# Changing an antibody Fv against a Lachnospiraceae HEAT repeat

The target was a HEAT repeat protein from Lachnospiraceae.

Target sequence: MFGSKEASEDKLKKMVEKGKWDKLRKQYLDSDKTTQVALAKACAASRNDGSVNILTSLLEVDDVDVKIAAVTSLGEVGDDHVTALIRQLSVKTPADQTELKAAITKALEKIVERA

Starting Fv, numbered sequentially along each chain: VH: EVQLVESGGGLVQPGGSLRLSCAASGFTFSKYYMNWVRQAPGKGLEWVGEIKSKASGYTTHYAESVKGRFTISRDDSKNSLYLQMNSLKTEDTAVYYCARGGVTLNGLELPLFGFDPWGQGTTVTVSS VL: DIVMTQTPLSLSVTPGQPASISCKSSQSLLDKDEGLLLNWVLQKPGQSPQRLIYEASVRASGVPDRFSGSGSGTDFTLKISRVEAEDVGVYYCMQSYDGVTFGQGTKLEIK

All structures and outcomes described here were computed, and none was measured.

## Round 1: VH E109 to W, F113 to Y

Changing VH E to W at position 109 and F to Y at position 113 gave a much poorer predicted binder. In CDR-H3, E109 had hydrogen-bonded through its backbone to target R87, while F113 lay against target T105, L108, E109 and V112. The variant could not be placed reliably, leaving the responsible change unclear.

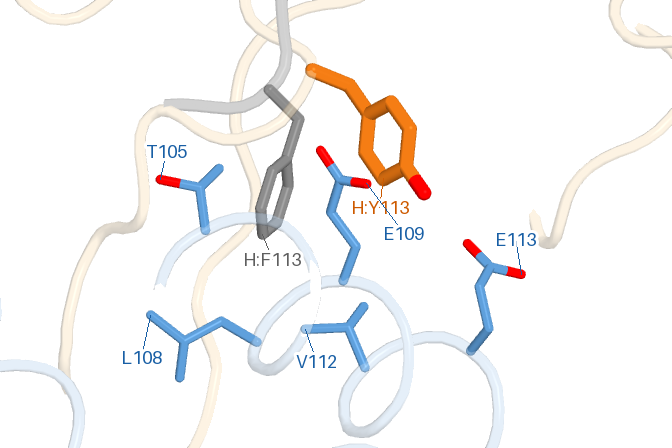
VH F to Y at position 113 near target T105, L108, E109 and V112, with the old side chain gray, the new one orange and the target blue. Throughout, dashed lines are the polar contacts of just the one model drawn; the discussion ignores those that don't recur across predictions.

## Round 2: VH F27 to Y, F113 to K

With VH F to Y at position 27 and F to K at position 113, predicted affinity was far lower than at the start. VH F27, in CDR-H1, had only grazed target E113. No dependable pose emerged, but a charged lysine would plausibly suit target L108 and V112 less well than the ring it replaced.

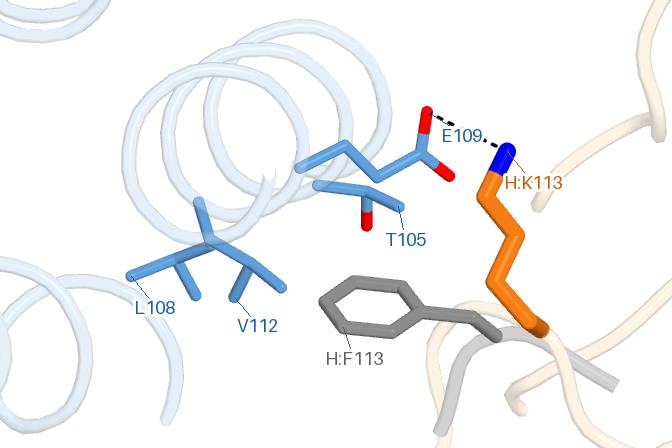
VH F to K at position 113, beside target T105, L108, E109 and V112.

## Round 3: VL D31 to W, E34 to G

VL D to W at position 31 and E to G at position 34 made a better predicted binder, which became the best design so far. Both sat in CDR-L1, where position 31 made no consistent contact before or after. VL E34 had formed a salt bridge with target R87, whereas glycine only brushed target R87, V91 and K101. VL D33 took over the bridge, and VH L112 lost contact with target T105. Less crowding of negative charge may have helped the loop, though the contacts did not clearly explain the gain.

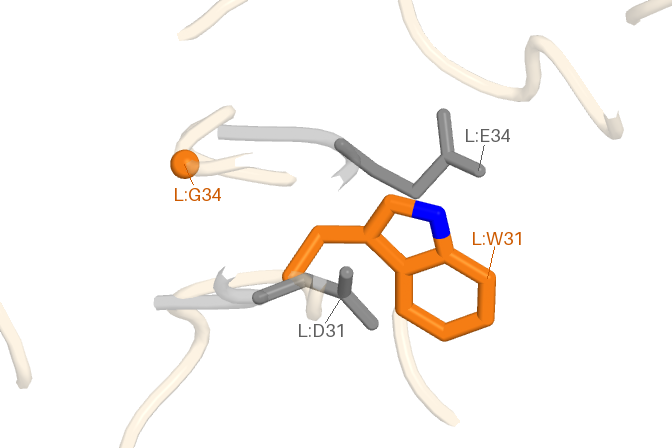
VL D to W at position 31 and E to G at position 34, with the earlier binder superimposed on the variant's pose.

## Round 4: VL G34 to D, Y54 to R

Predicted affinity was much lower after VL G to D at position 34 and Y to R at position 54. VL Y54, a framework residue, had rested against target T105 and E109 and hydrogen-bonded to the latter. Arginine could in principle pair with that glutamate, but the variant had no reliable placement. Losing the ring or returning an acid to CDR-L1 could have been responsible.

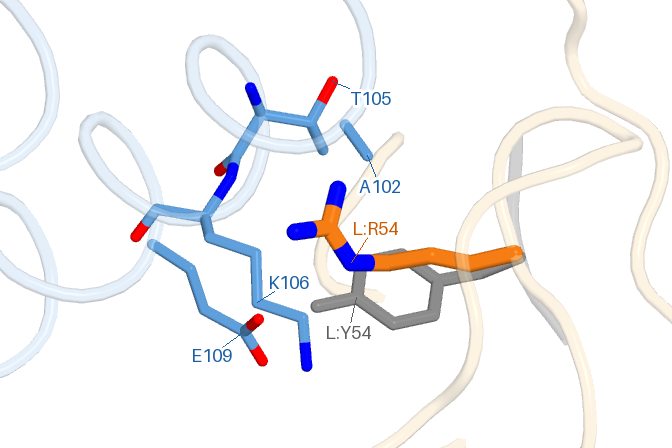
VL Y to R at position 54, superimposed on the earlier pose near target A102, T105, K106 and E109.

## Round 5: VL D33 to I, Y54 to T

VL D to I at position 33, together with Y to T at position 54, produced a far poorer predicted binder. Isoleucine could not keep the salt bridge to target R87, and threonine was probably too short to reach across target T105 and E109. The new pose was too uncertain to check this, and the round 3 design stayed.

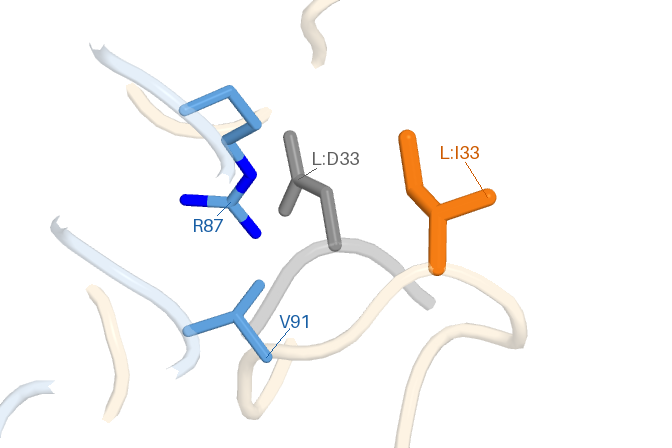
VL D to I at position 33, with target R87 and V91.

## Round 6: VH V103 to F, VL A60 to Q

Predicted affinity was higher with VH V to F at position 103 and VL A to Q at position 60, and both were carried forward. The CDR-H3 valine had touched only target V112, while phenylalanine also covered L108 and E109 on the same helix. VL position 60, in CDR-L2, made no lasting contact either way.

The pose shifted, bringing VH T28 and Y32 into hydrogen bonds with target E113. VH F113 withdrew from target E109 and V112, and VL R51 lost its salt bridge to target E109. The new ring seemed to take over part of the helix face, although its effect was not tested alone.

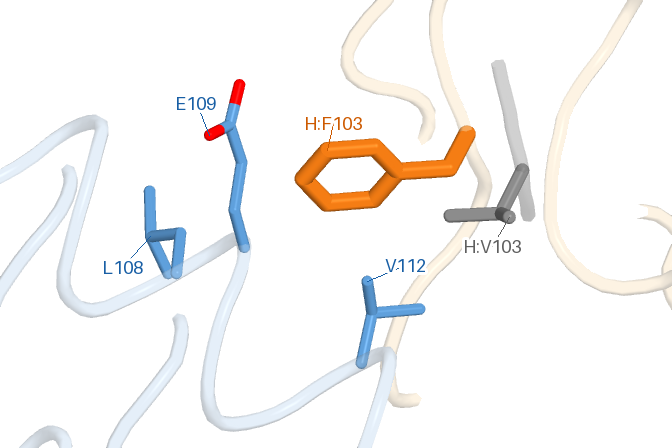
VH V to F at position 103, beside target L108, E109 and V112.

## Round 7: VL L37 to P, Q60 to A

VL L to P at position 37, with the reversion of Q to A at position 60, yielded a better predicted binder and the new best design so far. Neither position engaged the target steadily. VH L108, L112 and F113 lost contact with target T83, R87 and L108, respectively, so the contacts offered no explanation. Proline might have restrained CDR-L1 in a useful shape.

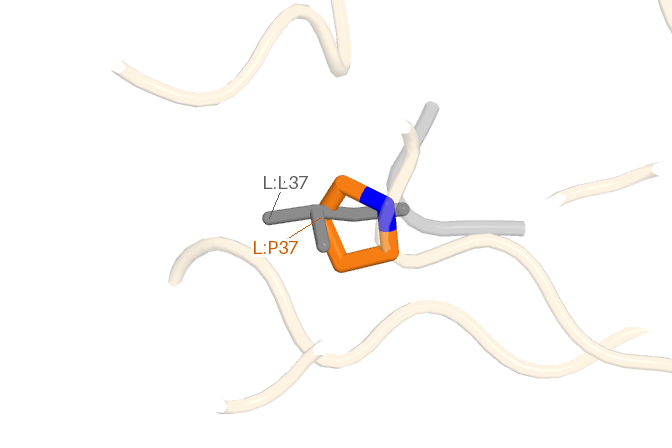
VL L to P at position 37, with no target residue near enough to draw.

## Round 8: VH F103 to I, L105 to S

Changing VH F to I at position 103 and L to S at position 105 left predicted affinity far lower. The phenylalanine had covered target L108, E109 and V112, and the leucine target D80, T83, I111 and V112. Each replacement reached only target V112.

In the shifted pose, VH F113 regained target L108, E109 and V112, but VH T28 lost its hydrogen bonds to target E113 and VH L110 left target R87. The smaller side chains probably buried too little nonpolar surface.

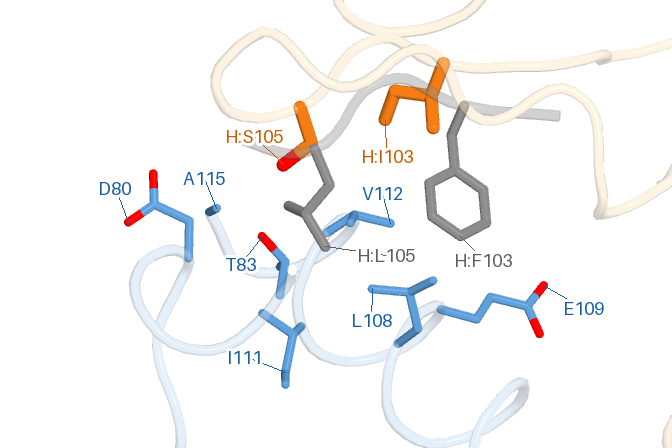
VH F to I at position 103 and L to S at position 105, among target D80, T83, L108, E109, I111 and V112.

## Round 9: VH L105 to V, VL V58 to E

A much poorer predicted binder came from VH L to V at position 105 and VL V to E at position 58. VH V105 kept target T83 and V112 but fell short of D80 and I111, suggesting that reach mattered as well as hydrophobicity. In CDR-L2, E58 lost target A102 and touched target K101 without forming a salt bridge.

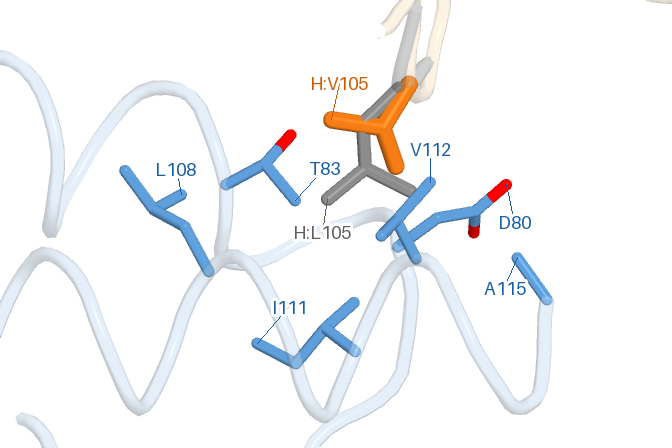
VH L to V at position 105, with target D80, T83, I111 and V112.

## Round 10: VH K31 to F, L105 to Y

After VH K to F at position 31 and L to Y at position 105, predicted affinity was much lower. K31, in CDR-H1, had hydrogen-bonded to the backbone of target V112 and A115, which a phenyl ring cannot do. Tyrosine may also have been too bulky between target T83 and I111, but the complex could not be modelled with confidence.

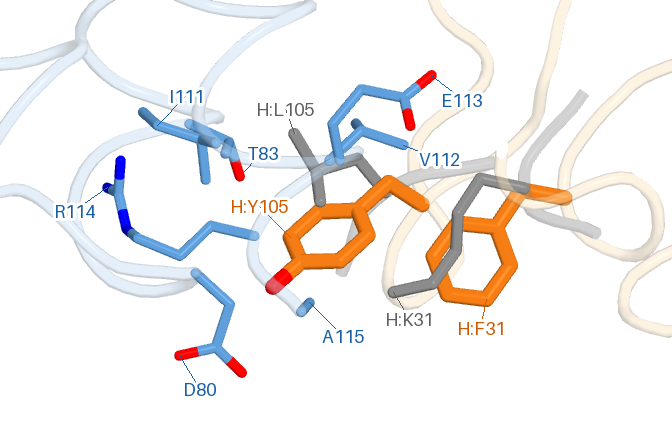
VH K to F at position 31 and L to Y at position 105, near target D80, T83, I111, V112 and A115.

## Round 11: VH N106 to G, L110 to K

The variant with VH N to G at position 106 and L to K at position 110 was a far poorer predicted binder. In CDR-H3, N106 had hydrogen-bonded to the backbone of target D80, and L110 had leaned on target R87. The new pose was unresolved. Glycine removed the bonding amide, and lysine may have been repelled by the arginine.

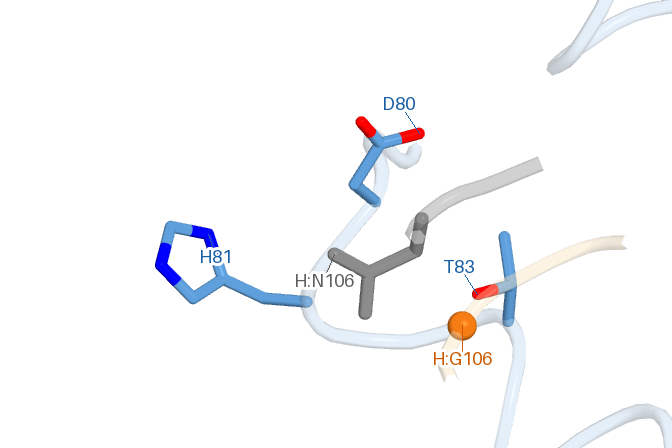
VH N to G at position 106, beside target D80, H81 and T83.

## Round 12: VH N106 to Y, VL E55 to A

VH N to Y at position 106 and VL E to A at position 55 resulted in much lower predicted affinity. By this stage VL E55, in CDR-L2, had joined VL D33 in pairing with target R87. Alanine removed that charge, and tyrosine probably could not mimic asparagine at target D80. No trustworthy placement was available to distinguish these effects.

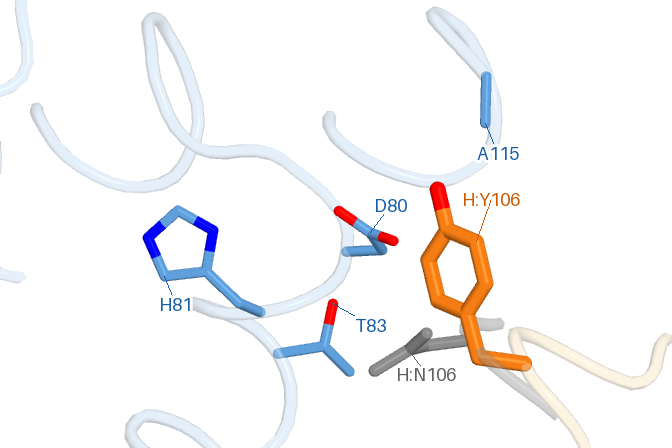
VH N to Y at position 106, with target D80, H81, T83 and A115.

## Round 13: VH F103 to L, F113 to Q

Predicted affinity was far lower for VH F to L at position 103 combined with F to Q at position 113. Together, the rings had covered the target helix at T105, L108, E109 and V112. Flexible leucine and polar glutamine may have offered less fitting surfaces, although their contacts could not be established.

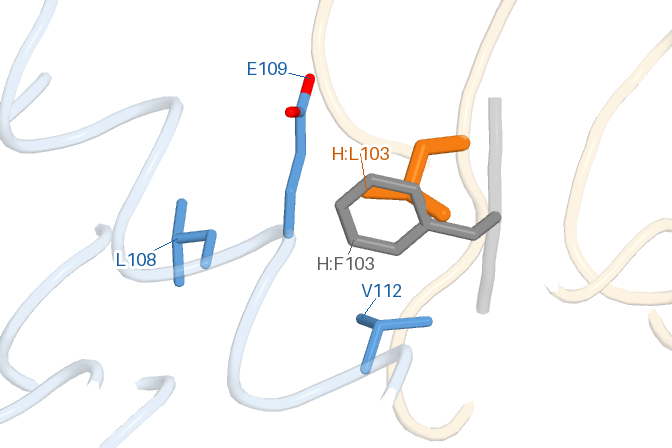
VH F to L at position 103, near target L108, E109 and V112.

## Round 14: VH F113 to N, VL Y54 to F

Pairing VH F to N at position 113 with VL Y to F at position 54 made a much poorer predicted binder. VH N113 traded the ring's contact with target T105 for a hydrogen bond to target E109, while VL F54 stayed against target T105. The new bond apparently did not offset the missing VH ring, the missing VL hydroxyl, or both.

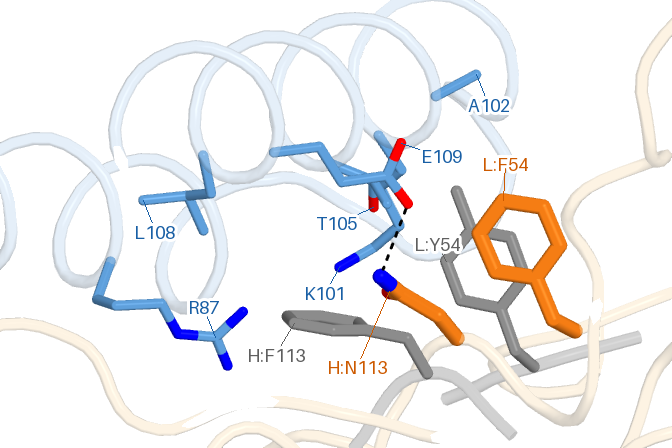
VH F to N at position 113 and VL Y to F at position 54, around target T105, L108 and E109.

## Round 15: VH K31 to Y, F113 to W

With VH K to Y at position 31 and F to W at position 113, predicted affinity came out much lower. The Fv found no convincing orientation. It lacked the amino group that had bonded to the target's C-terminal backbone, and tryptophan, though aromatic, may have been too large beside target T105.

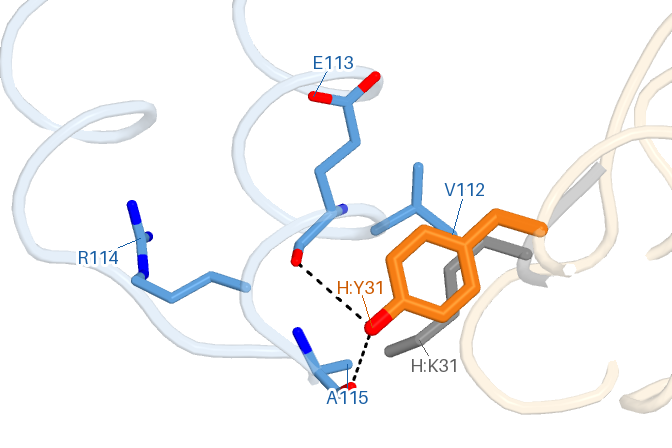
VH K to Y at position 31, with target V112, E113, R114 and A115.

## Round 16: VH L105 to F, VL G34 to P

VH L to F at position 105 and VL G to P at position 34 gave a far poorer predicted binder than the best design so far. Its pose was uncertain. Phenylalanine may have crowded the leucine's site by target T83 and I111. VL G34 had only skimmed target V91, so any cost of proline more likely involved loop shape.

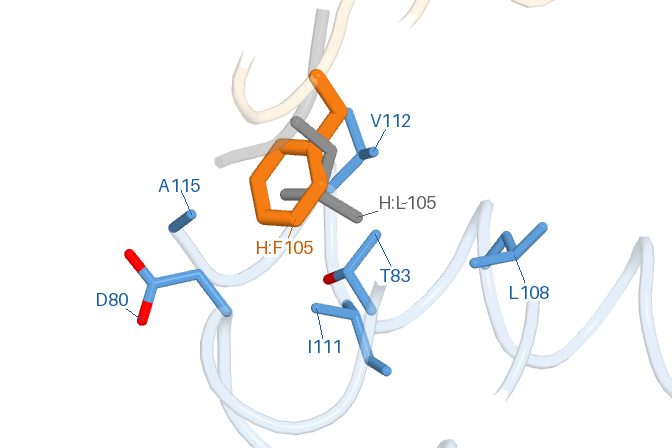
VH L to F at position 105, among target D80, T83, L108, I111 and V112.

## The overall best design

The round 7 design was the best overall, a far better predicted binder than the start, with a confidently modelled interface. It carried VH V to F at position 103 and, in VL, D to W at position 31, E to G at position 34 and L to P at position 37.

Final sequence: VH: EVQLVESGGGLVQPGGSLRLSCAASGFTFSKYYMNWVRQAPGKGLEWVGEIKSKASGYTTHYAESVKGRFTISRDDSKNSLYLQMNSLKTEDTAVYYCARGGFTLNGLELPLFGFDPWGQGTTVTVSS VL: DIVMTQTPLSLSVTPGQPASISCKSSQSLLWKDGGLPLNWVLQKPGQSPQRLIYEASVRASGVPDRFSGSGSGTDFTLKISRVEAEDVGVYYCMQSYDGVTFGQGTKLEIK

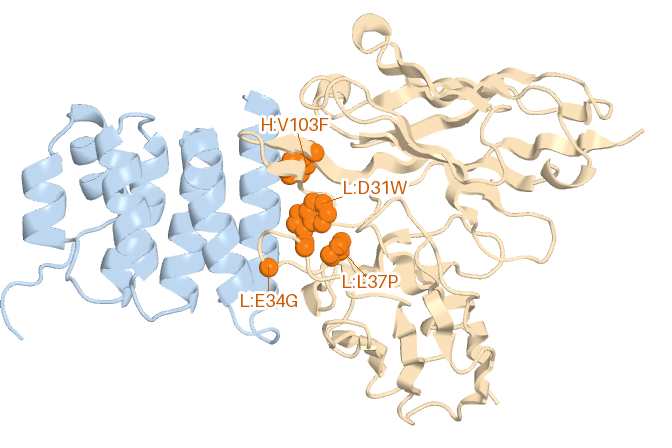
The whole final complex, with the target pale blue, the binder pale orange and side chains that differ from the start as orange spheres.

## What this target wants from a binder

The predictions favored well-fitted hydrophobic side chains on the target's helices: VH F103 over target L108, E109 and V112, VH L105 reaching target T83 and I111, VH F113 and VL Y54 on target T105, and VL V58 by target K101 and A102.

Around these, they favored the acids VL D33 and E55 at target R87, with nonpolar VH L110 alongside. Hydrogen bonds came from VH T28 and Y32 to target E113, VH K31 to the target's C-terminal backbone, VH N106 to the backbone of target D80, and VL R59 to target T98.

The predictions argued against shrinking VH F103, making VH L105 smaller or aromatic, replacing VH F113 or VL Y54 even with another aromatic, and removing VH K31, VH N106 or the acids VL D33 and E55. Because every change was tested in a pair, these preferences remained inferences, best supported at VH positions 105 and 113.